The target is a bacterial ferrous iron transport protein A.

Target sequence: MTLDKAKRGQLIEILNIPDSSIRAQAIRLGICEGARLICAEKLPAGPIVLQNKMQEVAIGRRLAETIEVKAV

Starting nanobody, numbered sequentially along the chain: QVQLVESGGGPVEAGGSLRLSCAASGRTSSTYDLAWFRQAPGKEREFLSVLYWSADITSIADSVKGRFTMSRDPAKITVYLQMNGLKPEDTAVYYCAAFPSDSDGIVNDPSDYDDWGQGTQVTVSS

Folding the sequences together gives this model.
């Protein structure tokens, strides 16, 4: 599924970030393929907020539609 | 297009407090979330906080959690950054920035922002 389909409170694993420049950007922010994060907030028509122990990163809704994830 | 004006910066002694303001005008704030960044000399802009306007939810970067808080005045389309326990390491230009709610970027990354204020200088003396 794509990240925009995640539910609040769901633990997800990043499977694929298709754009190579976005993938590099995400790595600088501590997000890579194989990373496991909780969907901390899903703002109406807004960003998807991802969280682990040490970081919180918010992904714009249109970008979230392109990122492949799975429920863990 | 949104216009952003920061204020409230200045010199402050270590351990002191400042409250920064960012007034937004132009397109309605219901289409933007508002964020604070800072840039110390010779460093890249650092994400500090964001307020998700429609939900009135804030996120604060771990580096300043417990010392900085973000709030809003919805009547004025204004956000605030309350900074307590200031340290010399907090010396920087502080920027307000707007993130479109339908963006294809990442909130924490300054390169994904097109709308910035001019910045307000905070200088913390020891």
């Amino acid at each position: 599924m794509t990240l925009d389909k995640a539910k609040r409170g769901q633990l997800i694993e990043i499977l694929n970030i298709p754009d190579s420049s976005i993938r590099a950007q995400a790595i600088r922010l501590g997000i890579c393929e194989g990373a496991r994060l909780i969907c901390a907030e899903k703002l109406p028509a807004g960003p998807i907020v991802l969280q682990n122990k040490m970081q919180e990163v918010a992904i714009g809704r249109r970008l979230a539609e392109t990122i492949e994830v799975k429920a863990v | 297009q949104v216009q952003l004006v920061e204020s409230g910066g200045g010199p402050v002694e270590a351990g002191g407090s400042l409250r920064l303001s960012c007034a937004a005008s132009g397109r309605t704030s219901s289409t933007y979330d508002l964020a604070w960044f800072r840039q110390a000399p010779g460093k890249e802009r650092e994400f500090l906080s964001v307020l998700y306007w429609s939900a009135d939810i804030t996120s604060i970067a771990d580096s300043v959690k417990g010392r900085f808080t973000m709030s809003r005045d919805p009547a004025k389309i204004t956000v605030y950054l309350q900074m307590n326990g200031l340290k010399p390491e907090d010396t920087a230009v502080y920027y307000c920035a707007a993130f479109p709610s339908d963006s294809d970027g990442i909130v924490n990354d300054p390169s994904d922002y097109d709308d910035w204020g001019q910045g307000t200088q905070v200088t913390v003396s020891s």

Every structure and binding effect here is a computer prediction, not a measurement.

## Candidate 1

Q: What do S103E and I106N, both in the nanobody's CDR3, do to the starting design?

A: The predicted effect is strongly negative, and the start remains the incumbent. S103 makes backbone hydrogen bonds with target R61 and R62, while I106 rests against target Q25, L29, I59 and L63. The candidate has no reliable pose. Asparagine probably suits that largely nonpolar patch poorly, but either edit could be responsible.

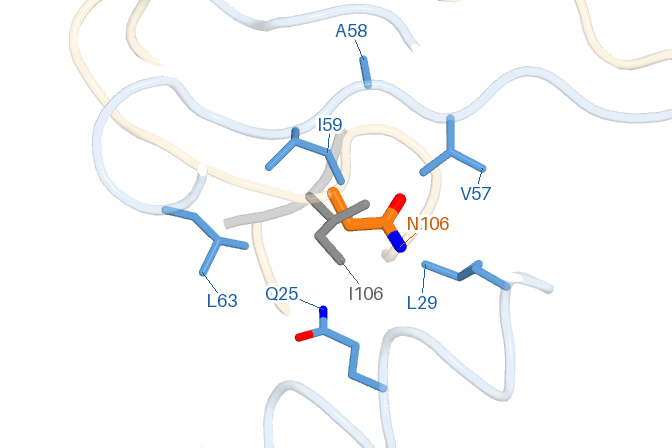
I106N overlaid on the earlier pose near Q25, L29, I59 and L63, with the old side chain gray, the new one orange and target residues blue. The close-ups each come from a single predicted structure, whose polar contacts are dashed; the discussion ignores those that don't recur across predictions.

## Candidate 2

Q: How does the CDR3 pair S101A and S111A fare?

A: It is predicted to be neutral, so the incumbent stays. Position 101 grazes target A45, G46, P47 and R61 as either residue, and position 111 loses only a faint touch on target Q25. Neither hydroxyl seems to contribute much.

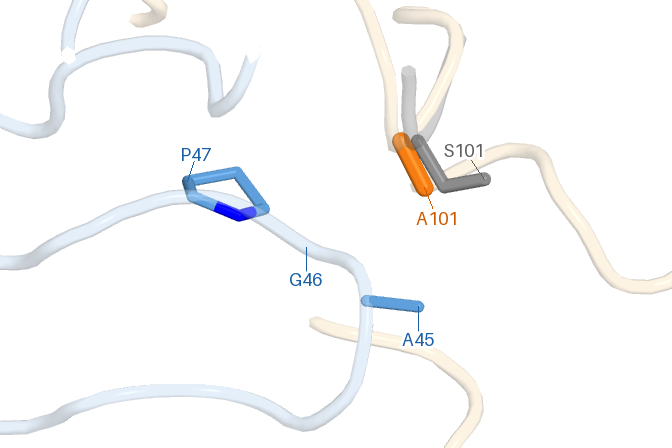
S101A beside target A45, G46 and P47.

## Candidate 3

Q: What follows from Y52L in CDR2 with G105H in CDR3?

A: The candidate ranks far lower and is dropped. In the incumbent, Y52 covers target L43, P47, V49 and A58, and G105 forms a backbone hydrogen bond with target G60. No dependable pose emerges. Leucine may cover too little, or histidine may crowd the close backbone approach.

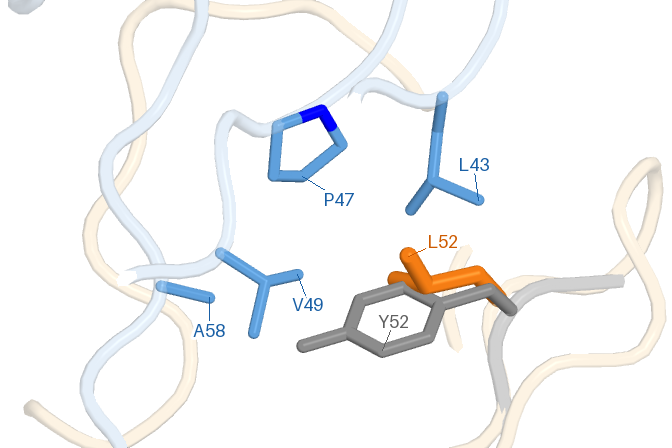
Y52L overlaid on the earlier pose, with target L43, P47, V49 and A58.

## Candidate 4

Q: How does F99L in CDR3 compare with the incumbent?

A: It is computed to be highly unfavorable and is discarded. F99 lies against target P47 and G60, whereas the leucine version cannot be placed with confidence. Both side chains are hydrophobic, so the flat ring's fit against proline and glycine probably matters.

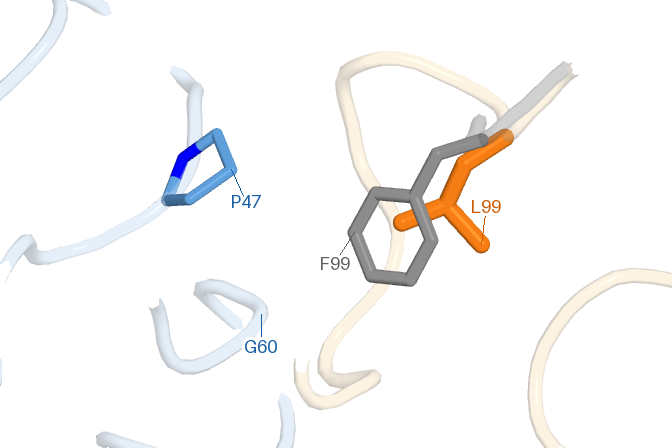
F99L overlaid on the earlier pose, with target P47 and G60.

## Candidate 5

Q: What happens with Y52N in CDR2 and G105S in CDR3?

A: The pair is predicted to be severely damaging, and the incumbent holds. The pose is uncertain. Asparagine is a small, polar substitute for a ring on the nonpolar patch around target L43 and P47, and even serine might obstruct the approach to target G60. Their effects cannot be separated.

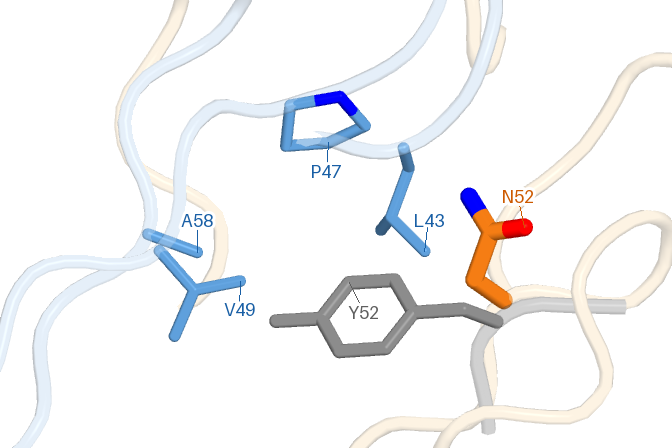
Y52N overlaid on the earlier pose, with target L43, P47, V49 and A58.

## Candidate 6

Q: What is the effect of I106Y in CDR3?

A: It ranks far below the incumbent and is set aside. Isoleucine nestles among target Q25, L29, I59 and L63, but tyrosine yields no trustworthy pose. One possible reason is that its hydroxyl would be buried without a hydrogen-bond partner.

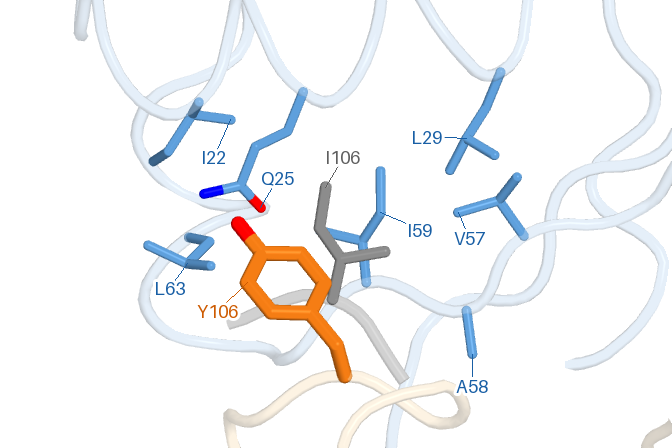
I106Y among target I22, Q25, L29, I59 and L63.

## Candidate 7

Q: How do Y52F in CDR2 and S103R in CDR3 fare together?

A: The predicted effect is negative, leaving the incumbent in place. The binding pose is again unresolved. Phenylalanine keeps the ring that meets target L43 and P47 but lacks the hydroxyl, while arginine brings positive charge toward target R61 and R62. Repulsion is plausible, though neither edit is tested alone.

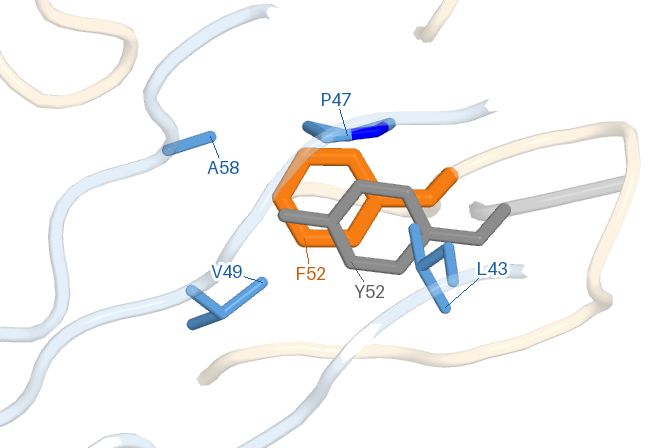
Y52F with target L43, P47, V49 and A58.

## Candidate 8

Q: What does D104L in CDR3 do?

A: It is computed to be very unfavorable and is not kept. D104 only brushes target R62 and L63, yet the leucine version has no credible pose. Such light contacts do not explain so large a drop.

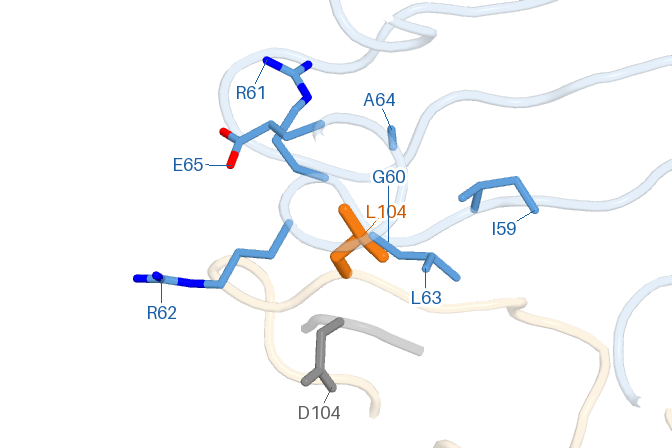
D104L overlaid on the earlier pose, near target G60, R61, R62 and L63.

## Candidate 9

Q: Where does N108I in CDR3 rank?

A: It ranks much lower, so the incumbent is unchanged. N108 hydrogen-bonds to the backbone of target E56 and A58 and leans on target V57. Isoleucine's side chain cannot make such bonds, which may be why no firm pose is found.

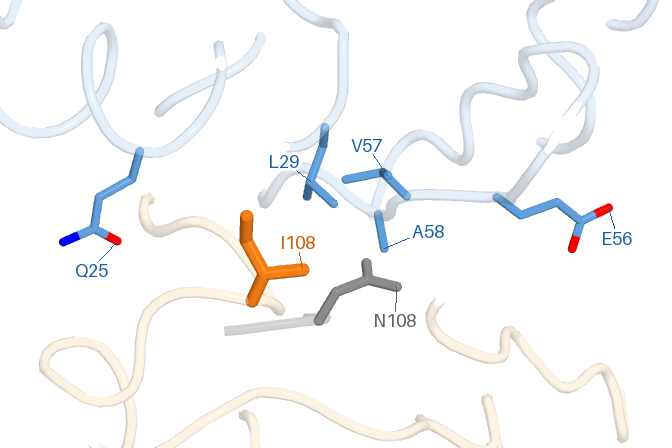
N108I near target E56, V57 and A58.

## Candidate 10

Q: What is the effect of I106F in CDR3?

A: It is predicted to be advantageous and becomes the incumbent. Phenylalanine keeps isoleucine's contacts with target Q25, L29, I59 and L63 and also reaches I22, A26 and V57. It appears to fill this pocket between helices and strand more fully. The contrast with I106Y points to tyrosine's hydroxyl, rather than its ring, as the obstacle.

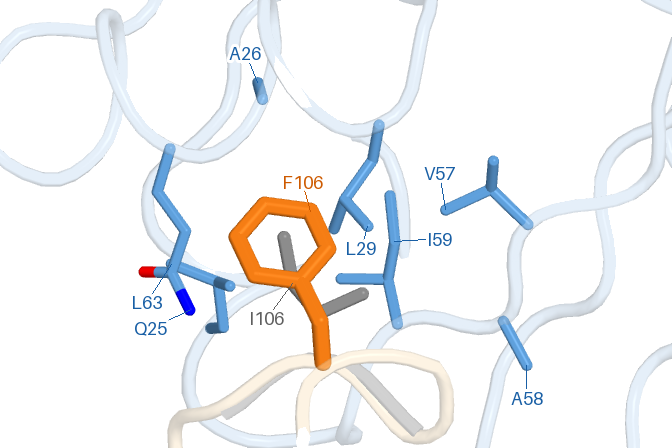
I106F among target Q25, A26, L29, V57, I59 and L63.

## Candidate 11

Q: With F106 in place, how does D104Y in CDR3 fare?

A: The predicted effect is positive, and the edit is carried forward. Where aspartate hardly meets target R62 and L63, tyrosine settles against both and against I22, although binder S103 loses its backbone bond to target R61. The broad ring likely adds useful packing. Given the earlier D104L result, hydrophobicity alone seems insufficient.

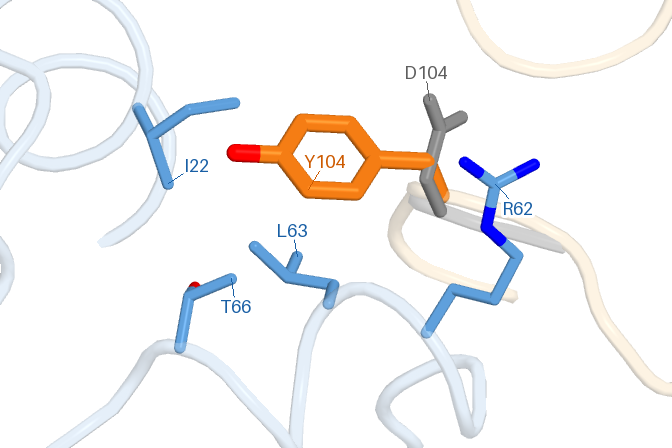
D104Y with target I22, R62, L63 and T66.

## Candidate 12

Q: What follows from D109S in CDR3?

A: The candidate ranks lower and is passed over. Serine keeps the hydrogen bond to target Q25 but loses aspartate's packing against it, while binder S111 gains a bond to Q25. The lost packing, or the loss of negative charge near target R28, may be the cost in this setting.

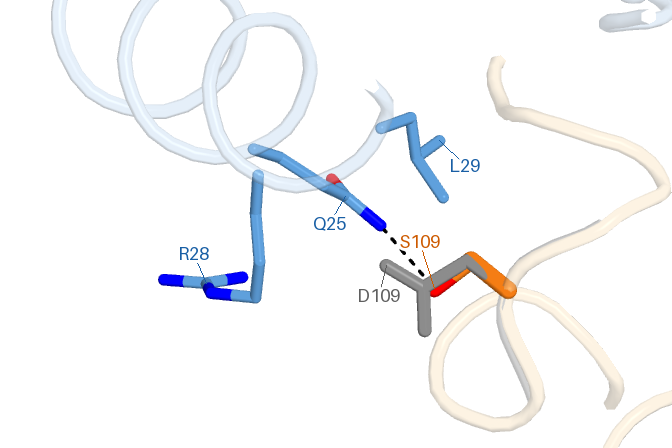
D109S near target Q25, R28 and L29.

## Candidate 13

Q: What comes of I57L in CDR2 with S103Y, N108Q and S111K in CDR3?

A: The set is computed to be favorable, and all four edits enter the incumbent. Y103 adds packing on target G46, P47 and G60, keeps the backbone bond to R62 and restores the one to R61. Q108 retains asparagine's hydrogen bond to the target A58 backbone and presses on V57 and A58. L57 rests on target E41, which isoleucine only skimmed.

Against this, binder F99 loses contact with target P47, and K111 puts positive charge near target R28, where serine merely grazed Q25. Extra packing may outweigh these costs, but no single edit can take the credit.

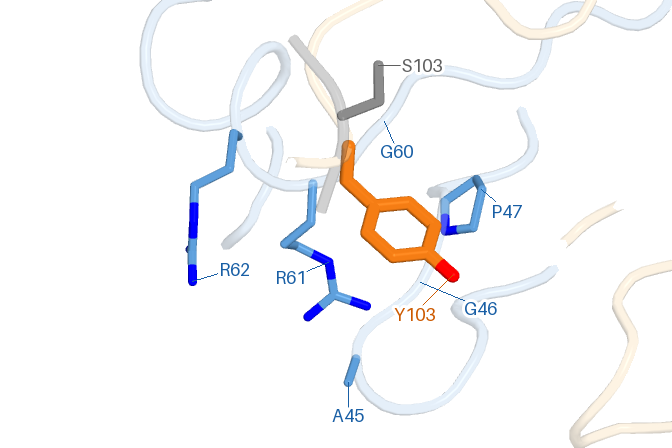
S103Y with target G46, P47, G60, R61 and R62.

## Candidate 14

Q: How does D33R in CDR1 compare?

A: It is predicted to be highly damaging and is rejected. D33 has only a glancing contact with target P47, and the arginine version gives no convincing pose. That contact explains little, though a longer, oppositely charged side chain might disturb the neighboring binder loops.

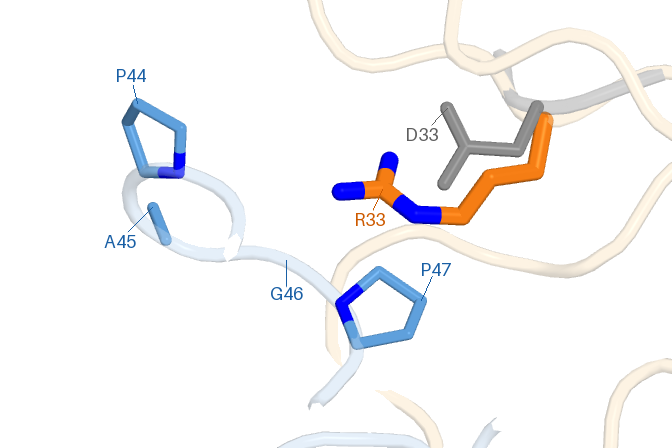
D33R overlaid on the earlier pose, near target P44, A45, G46 and P47.

## Candidate 15

Q: What happens when F106I and D109S are combined in CDR3?

A: The candidate ranks higher and takes over as incumbent. I106 holds target I22, A26, L29 and I59 but gives up Q25, V57 and L63. S109 keeps the hydrogen bond to Q25 without aspartate's packing. Elsewhere, binder framework residue E44 forms a salt bridge with target R28, and K111 no longer crowds that arginine. Binder Y103 gains a backbone bond to target L63, and Y104 a hydrogen bond to target D19.

Each edit goes against an earlier single-edit result. The interface seems to settle differently with both present alongside the edits from candidate 13, so an edit's value can depend on its neighbors.

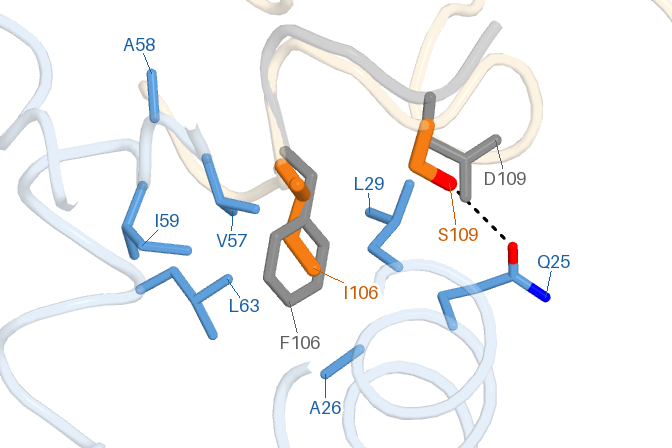
F106I and D109S with target Q25, A26, L29, V57 and I59.

## Candidate 16

Q: What is the effect of L57S in CDR2 with Y103D, V107A and D112W in CDR3?

A: The predicted effect is sharply negative, and the incumbent stands. D103 keeps backbone bonds to target R61 and R62 and lies against G60 and R61, but loses the bond to L63 and the ring's packing on G46 and P47. A107 keeps its backbone bond to target A58 without valine's packing on P47 and A58. S57 loses a faint contact with target L43, and binder I106 leaves target L29.

There are gains too: W112 rests on target I22, which aspartate scarcely reached, and binder Y52, Q108 and K111 pick up target A58, E56 and S21, respectively. Uncovering P47 may outweigh them, though the edits are not separated.

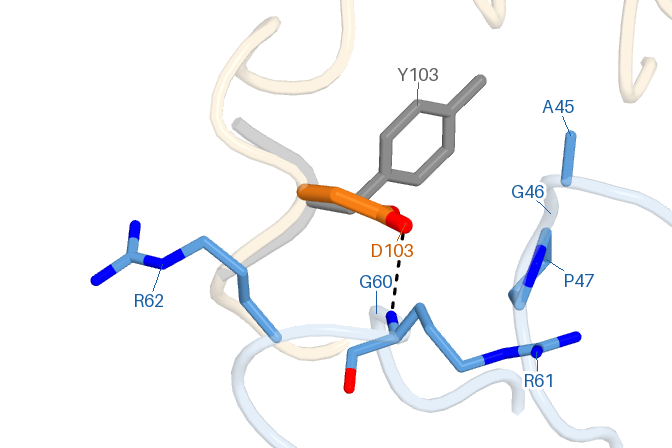
Y103D with target G46, P47, G60, R61 and R62.

## Candidate 17

Q: How do Y52T in CDR2 and G105L in CDR3 fare?

A: They are computed to be strongly unfavorable and are left out. Y52 sits on target L43 and P47, and G105 bonds to the target G60 backbone, but the candidate has no reliable pose. Threonine may be too small for the first role, or leucine too bulky for the second.

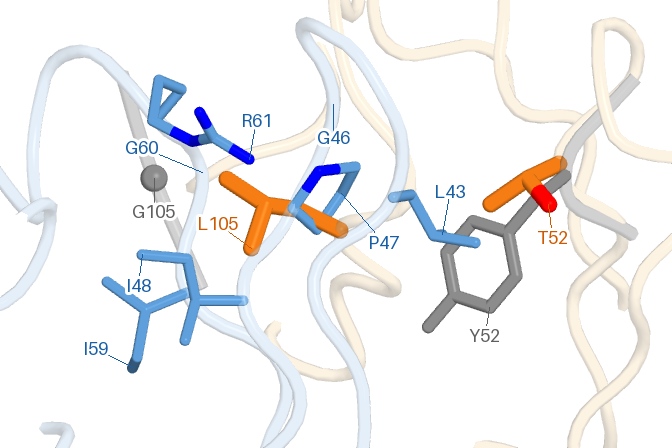
G105L and Y52T overlaid on the earlier pose, with target L43, P47, I59 and G60.

## What the target wants

The best design is candidate 15, which ranks far higher than the start and has a confidently predicted interface. It carries I57L, S103Y, D104Y, N108Q, D109S and S111K, with position 106 back at isoleucine.

Final sequence: QVQLVESGGGPVEAGGSLRLSCAASGRTSSTYDLAWFRQAPGKEREFLSVLYWSADLTSIADSVKGRFTMSRDPAKITVYLQMNGLKPEDTAVYYCAAFPSDYYGIVQSPKDYDDWGQGTQVTVSS

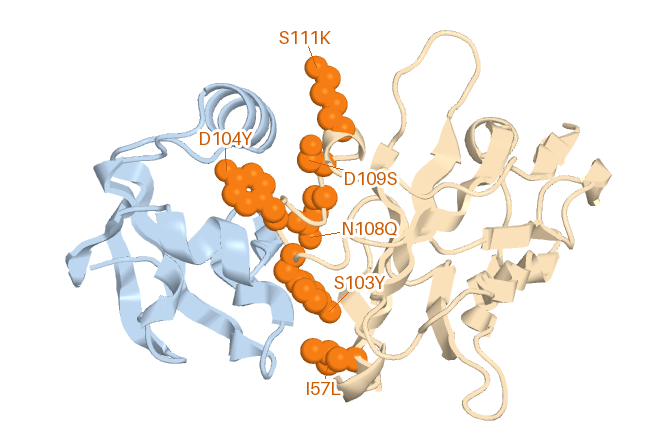
The final complex, with the target pale blue, the binder pale orange and side chains that differ from the start as orange spheres.

The predictions favor a CDR3 that pairs its backbone with the target's, through binder positions 103, 105 and 107 against target A58 and G60 to L63. Around these bonds they favor close packing. Binder Y52, Y103 and V107 cover target P47, F99 supplies a ring against target G60, and Y104 meets target I22, R62 and L63. Position 106 suits a fully nonpolar side chain, isoleucine or phenylalanine depending on context, in the pocket around target L29 and I59.

At the polar edges, the favored design has an amide at 108 for the target A58 backbone, a hydrogen-bonding residue at 109 for target Q25, S59 for target E56, and E44 opposite target R28.

The predictions argue against leucine at 99 or 104, tyrosine at 106, isoleucine at 108 and arginine at 33. They also favor keeping Y52 and G105 and avoiding charge at 103, although those positions are only ever changed alongside others.